The surface this nanobody covers on ribosome-binding factor A, a bacterial protein from the Terrabacteria group, is made of helices, a stretch of β-strand and nearby loops. All structures and outcomes here come from computation, and none has been measured.

The target sequence is: MRWWRLKMPKSRNLSRNESLMLRHLSEIISYKVGDPSLGLATVSAVELTRDYSYAKVYISFLGDGDVEAKMEILNNASGFIRHELSQKMNIRKTPELRFIYDDTFERVAKLDELLKRTKK

The starting nanobody is: QVQLVESGGGSVQAGGSLRLSCAASGRTDGIYFMAWFRQAPGKERENVAVIYADEPKTYYAESVKGRFTISRDNAKNTVYLQMNSLKPEDTAVYYCAAFAFPDESGSVARASWYWGQGTQVTVSS

A model of the two together, with the target as the first chain:
Amino acid sequence: MRWWRLKMPKSRNLSRNESLMLRHLSEIISYKVGDPSLGLATVSAVELTRDYSYAKVYISFLGDGDVEAKMEILNNASGFIRHELSQKMNIRKTPELRFIYDDTFERVAKLDELLKRTKK
Amino acid sequence: QVQLVESGGGSVQAGGSLRLSCAASGRTDGIYFMAWFRQAPGKERENVAVIYADEPKTYYAESVKGRFTISRDNAKNTVYLQMNSLKPEDTAVYYCAAFAFPDESGSVARASWYWGQGTQVTVSS
Repeated sequence: MRWWRLKMPKSRNLSRNESLMLRHLSEIISYKVGDPSLGLATVSAVELTRDYSYAKVYISFLGDGDVEAKMEILNNASGFIRHELSQKMNIRKTPELRFIYDDTFERVAKLDELLKRTKK
Repeated sequence: QVQLVESGGGSVQAGGSLRLSCAASGRTDGIYFMAWFRQAPGKERENVAVIYADEPKTYYAESVKGRFTISRDNAKNTVYLQMNSLKPEDTAVYYCAAFAFPDESGSVARASWYWGQGTQVTVSS
């Protein structure tokens, strides 16, 4: 049994399309969704399946507000966001989008603070 | 790969003004937006203002709207925070931050945060 399929690096095309998708989704969410209660939502990462059926879109928020309510706004707008994405990507199939809350910014800030306390 | 250096902090009386600067260097062409954060003693770090690199779009925390202005000088790769009508509650370490698009490394496409060292702002009553 070889485990290399589970550990193989992504193709250059997949990684390139993930990066392009991250840029386009950032623009669409920032400028096209138009719900002020969303505040500043940022795309921190994109994971696209090899067959382009599905994309995990990791979202962070800056500023105040209920994360659950903001995630609901994004999920309700997913069809609109996917349509806008299809207009910007040169791919045959635009993936279904799954928005995932990413608290990595908050966790990294806490870790950085702890590391500063342990240094002299 | 992005270095950020803040300057302009100091002490001022309530009602006064200060202007913070943040010079960016290194791989600045990938920066999507720059931001100011602040952290008061015993509190969590909070976003104060955001400015997009390529669009005339800004964001302000409600607590600073109308008093603070974020701006940029693209020729100098520098972002400013003009702080007016300062209050004792604005006392904090102010951090410059940059949020950058992924490079072409070929792992999970993930944007990265870069942070400056912080600059102290103290507002006395």

Residues are numbered sequentially along each chain, with no antibody scheme. Every substitution is in the binder, and each mutant is compared with the parent, meaning the best design up to that point.

Would the binder be predicted to bind better or worse after Y52I? Worse, apparently. This CDR2 substitution trades an aromatic ring and its hydroxyl for a branched aliphatic group. Neither the starting design nor the mutant can be placed reliably on the target, so no contact accounts for the difference.

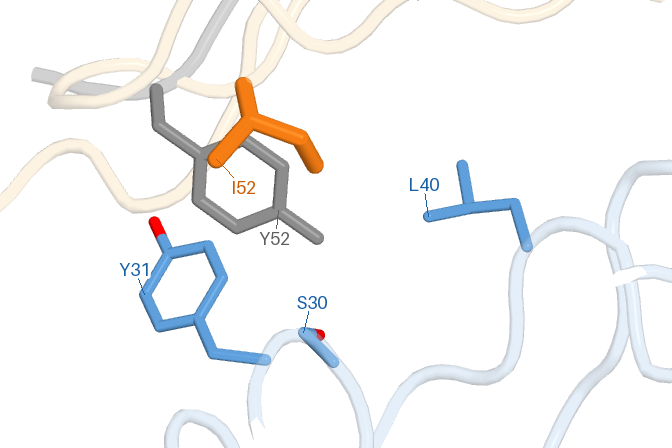
Y52I beside target Ser30, Tyr31 and Leu40, with the old side chain in gray, the new one in orange and target residues in blue. These views use one predicted model apiece and draw its polar contacts as dashes; some don't hold up in repeat predictions, and the text doesn't count them.

True or false: relative to the parent, Y52V is expected to favor binding. False; it is expected to disfavor it. The docking is again uncertain, but poor results with both isoleucine and valine suggest that a β-branched side chain cannot stand in for binder Tyr52.

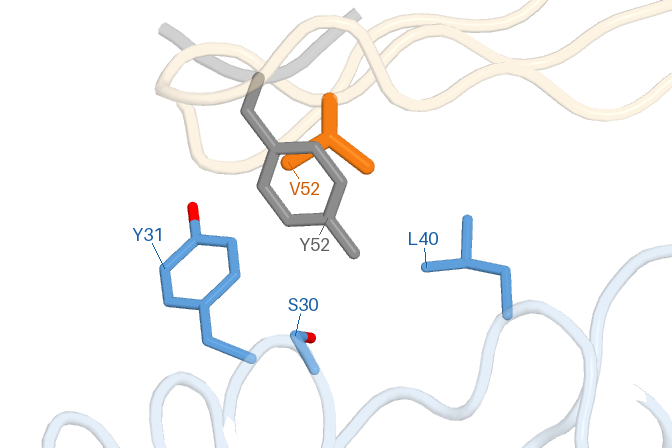
Y52V with target Ser30, Tyr31 and Leu40.

A quick sanity check on F101H: gain, loss, or wash? A predicted loss. Histidine keeps a ring at this CDR3 position, though a smaller and more polar one. Reduced hydrophobic surface may be the cost, but there is no dependable model of either complex to confirm it.

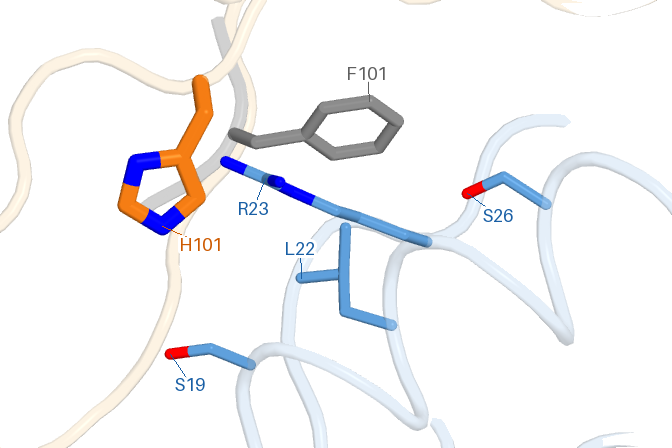
F101H with target Ser19, Leu22, Arg23 and Ser26.

True or false: compared with the parent, A109M changes modelled binding very little. False; it deteriorates. Methionine needs much more room than alanine, which this part of CDR3 may lack. With the binder's placement still unresolved, that remains a guess.

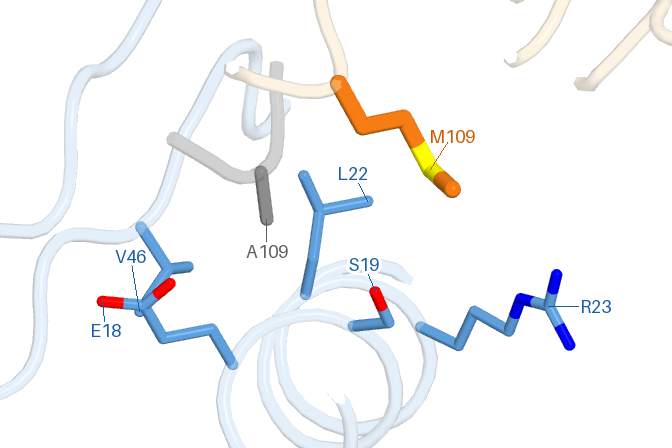
A109M with target Glu18, Ser19, Leu22, Arg23 and Val46.

Does V108K compromise recognition of the target? No, predicted recognition improves, and this mutant becomes the parent. The binder now settles into a credible position, yet its new CDR3 lysine makes no consistent contact with the target. Any benefit may be indirect, through the shape or charge of the loop.

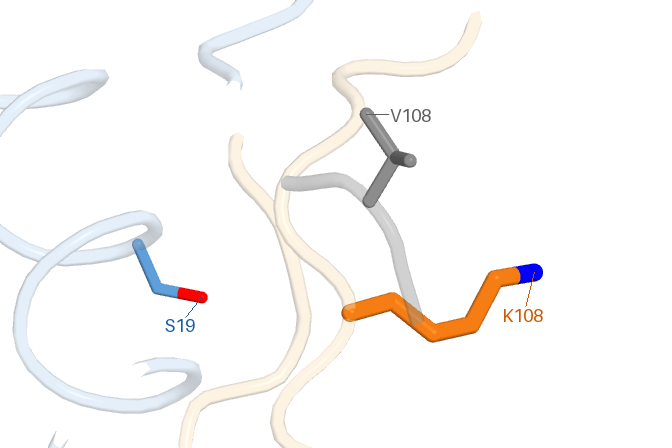
V108K near target Ser19, with the old binder laid onto the new pose.

Is the P102K mutant predicted to be worse at binding than the parent? Yes, worse. Binder Pro102 in CDR3 rests against target Leu22, and with lysine in its place the complex is no longer well defined. Proline probably supplies both a nonpolar surface and a stiff backbone, which a flexible, charged residue would not preserve.

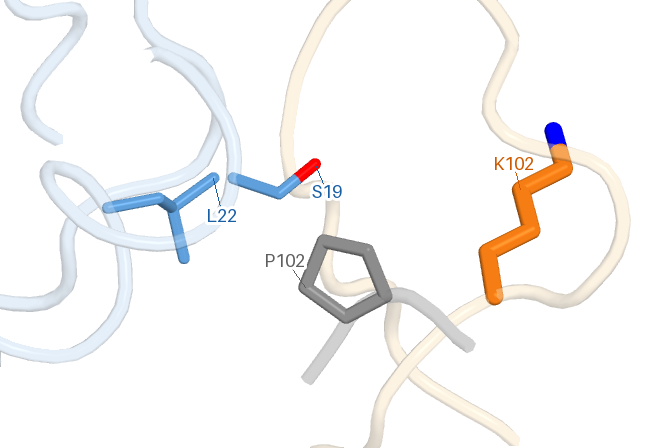
P102K with target Ser19 and Leu22, the mutant laid onto the earlier design's pose.

Would the binder be expected to bind better or worse after E55H? Better, and the substitution is kept. Both the old and new CDR2 side chains lie against target Tyr31, while binder Lys57 gives up its contact with that residue. A largely neutral imidazole is plausibly a better neighbor for an aromatic ring than a carboxylate is.

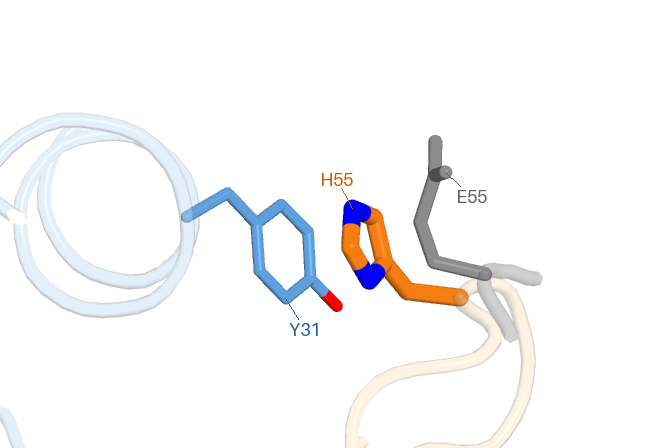
E55H beside target Tyr31.

True or false: relative to the parent, H55I would favor binding in the model. False; it would disfavor it. Isoleucine still touches target Tyr31, but binder Ala109 loses contact with target Ser19. Since histidine outperforms both glutamate and isoleucine, its flat, polar ring seems to offer something that hydrophobicity alone does not.

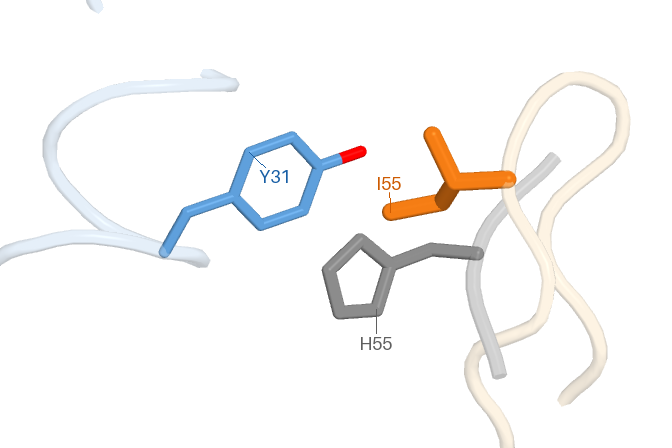
H55I beside target Tyr31.

Is F33Y a gain, a loss, or a wash? The prediction is a loss. Binder Phe33 in CDR1 nestles against target Thr42 and Leu62. Tyrosine keeps the Leu62 contact and hydrogen-bonds to Thr42, but binder Tyr59 parts from target Leu40, and binder Pro102 from target Ser19. Accommodating the hydroxyl appears to cost more packing than the new bond repays.

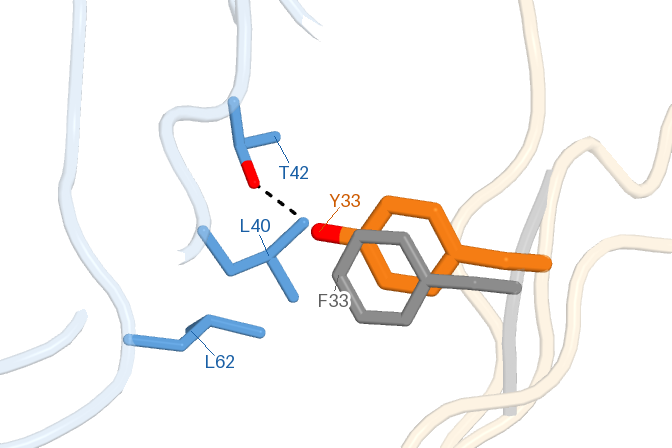
F33Y with target Leu40, Thr42 and Leu62.

True or false: K108P has very little effect on predicted binding. False; binding is expected to improve, so proline is carried forward. In the current parent, binder Lys108 leans on target Glu47 and forms a salt bridge with it. Proline retains only the packing, but binder Ser107 and the backbone of binder Ala109 both gain hydrogen bonds to target Glu18. The likely explanation is that proline holds CDR3 in a shape that serves its neighbors, outweighing the lost charge pair.

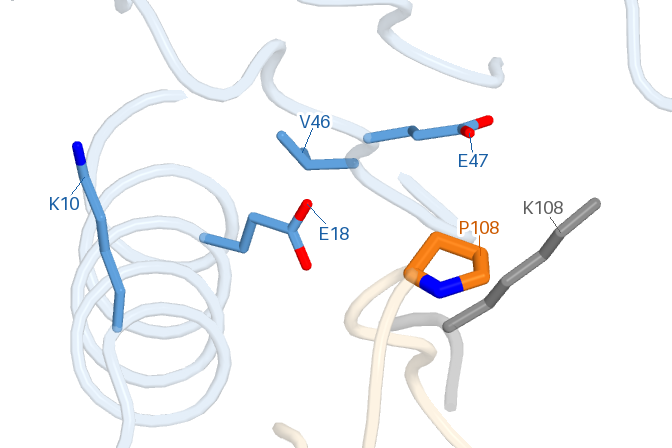
K108P with target Lys10, Glu18, Val46 and Glu47.

Does Y32F compromise recognition of the target? No, computed recognition improves greatly, and this is the new parent. Binder Tyr32 in CDR1 touches target Ser26 and hydrogen-bonds to its backbone and to Ser30. Phenylalanine forfeits those bonds but lies along target Ser26, Glu27, Ser30 and Tyr31. Without a hydroxyl to satisfy, the ring can apparently sit more fully against the helix, whose polar residues also offer carbon surface for packing.

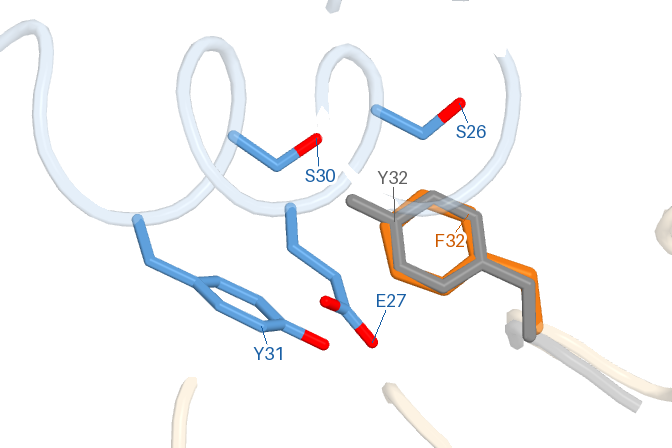
Y32F with target Ser26, Glu27, Ser30 and Tyr31.

Is the F32K mutant expected to bind worse than the parent? Yes, much worse. Lysine hydrogen-bonds to target Ser26 and Ser30, rather as tyrosine does, but of the ring's packing it keeps only Ser26. Binder Tyr52 also moves from target Ser30 toward Leu40, and binder Lys57 regains target Tyr31. Again, bonds to these serines seem a poor exchange for broad contact with the helix.

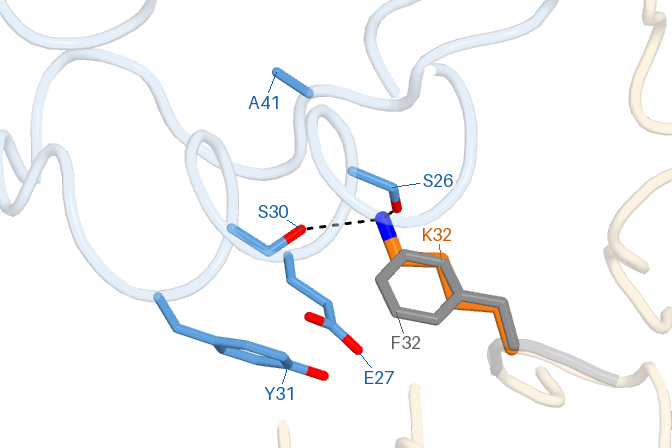
F32K with target Ser26, Glu27, Ser30, Tyr31 and Ala41.

Would the binder bind better or worse after G106N? Neither; it is predicted to be similar, and the parent stands. Binder Gly106 in CDR3 only grazes target Ser15 and Glu18, and asparagine just brushes Glu18. So peripheral a position seems to accept the added side chain without profiting from it.

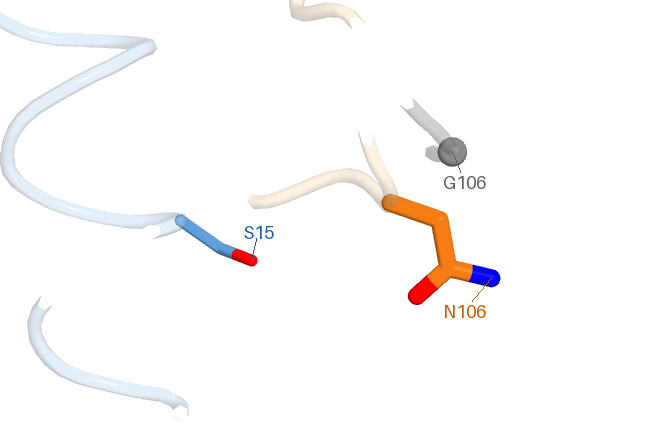
G106N near target Ser15.

True or false: relative to the parent, F99H is expected to favor binding. False; modelled binding is about the same, so phenylalanine stays. Binder Phe99 in CDR3 sits against target Thr42, whereas histidine makes only glancing contact with Thr42 and Val43. Close packing here appears to contribute little.

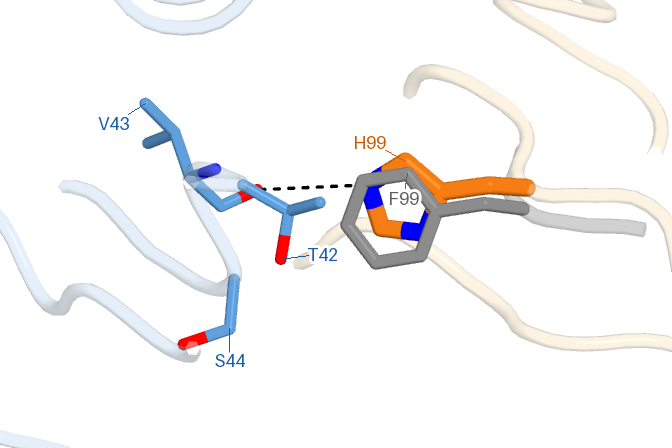
F99H with target Thr42, Val43 and Ser44.

What about Y52A: gain, loss, or wash? A large predicted loss. Binder Tyr52 spans target Ser30 and Tyr31, while alanine reaches only Tyr31, and the binder shifts. Binder Phe33 exchanges target Leu62 for Leu40, binder Lys57 meets target Tyr31, and framework Arg45 forms a salt bridge with target Asp112, none of which makes up the deficit. Taken with the isoleucine and valine mutants, this suggests that the large ring helps seat the binder.

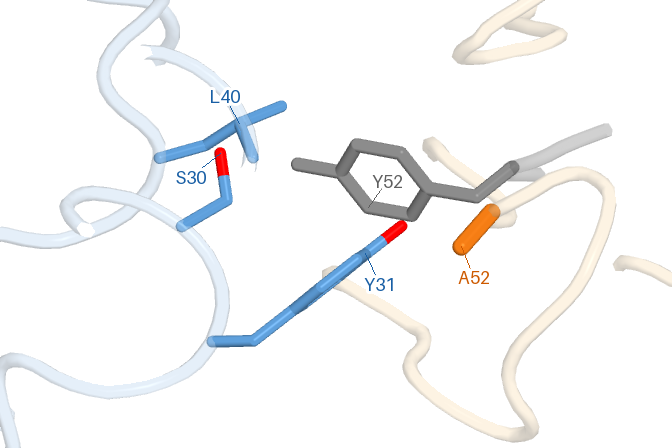
Y52A with target Ser30, Tyr31 and Leu40.

True or false: compared with the parent, F32L changes predicted binding very little. False; it deteriorates sharply. The parent's ring covers target Ser26, Glu27, Ser30 and Tyr31, but the leucine mutant cannot be docked with any certainty. Hydrophobicity is evidently not enough, and the site seems to need a broad, flat side chain with no polar tip.

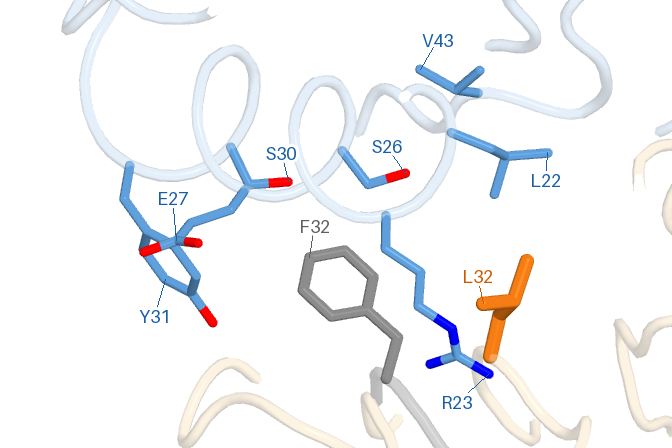
F32L with target Leu22, Arg23, Ser26, Glu27, Ser30, Tyr31 and Val43.

Does Y59V compromise recognition of the target? No, predicted recognition is essentially unaffected, and the parent is retained. Tyrosine and valine at this CDR2 position both contact target Leu40, so a modest nonpolar surface seems sufficient.

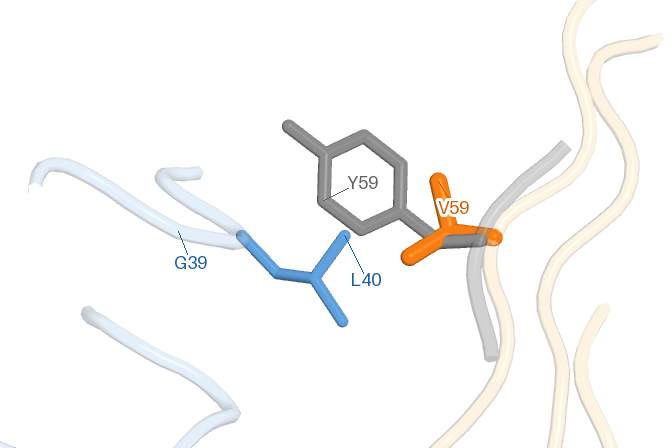
Y59V with target Gly39 and Leu40.

The best design overall is Y32F+E55H+V108P, with position 108 reached by way of lysine. It is predicted to bind far better than the starting nanobody, and its interface is modelled with confidence.

Its sequence is: QVQLVESGGGSVQAGGSLRLSCAASGRTDGIFFMAWFRQAPGKERENVAVIYADHPKTYYAESVKGRFTISRDNAKNTVYLQMNSLKPEDTAVYYCAAFAFPDESGSPARASWYWGQGTQVTVSS

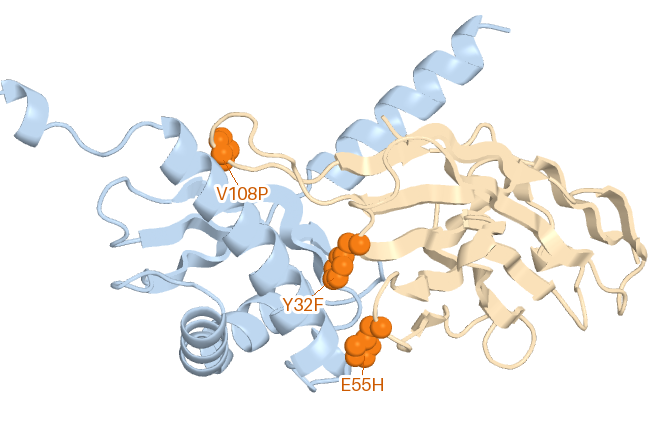
The final complex, with the target in pale blue, the binder in pale orange and side chains that differ from the start as orange spheres.

The predictions favor, above all, flat rings against the target helix running from Leu22 to Tyr31. On the binder, that means phenylalanine at 32, tyrosine at 52 and histidine at 55, with Phe101 and Pro102 covering target Leu22. Binder Phe33, without a hydroxyl, suits target Thr42 and Leu62. Binder Phe37, Trp113 and Trp115 add aromatic cover over the Leu62 and Phe105 patch, though they are untested by substitution.

The models also favor a CDR3 shaped for backbone hydrogen bonding. With proline at 108, binder Ser107 and Ala109 engage target Glu18, while the backbones of binder Ala109 and Ala111 pair with those of target Val46 and Ser44. Binder Glu104 adds a salt bridge to target Arg16. Binder positions 59, 99 and 106 tolerate the substitutions tried.

The predictions argue against aliphatic replacements for the rings at binder positions 32, 52 and 55, histidine at 101, lysine at 102 and methionine at 109. At 32 and 33, they also discourage polar groups that gain hydrogen bonds at the expense of packing.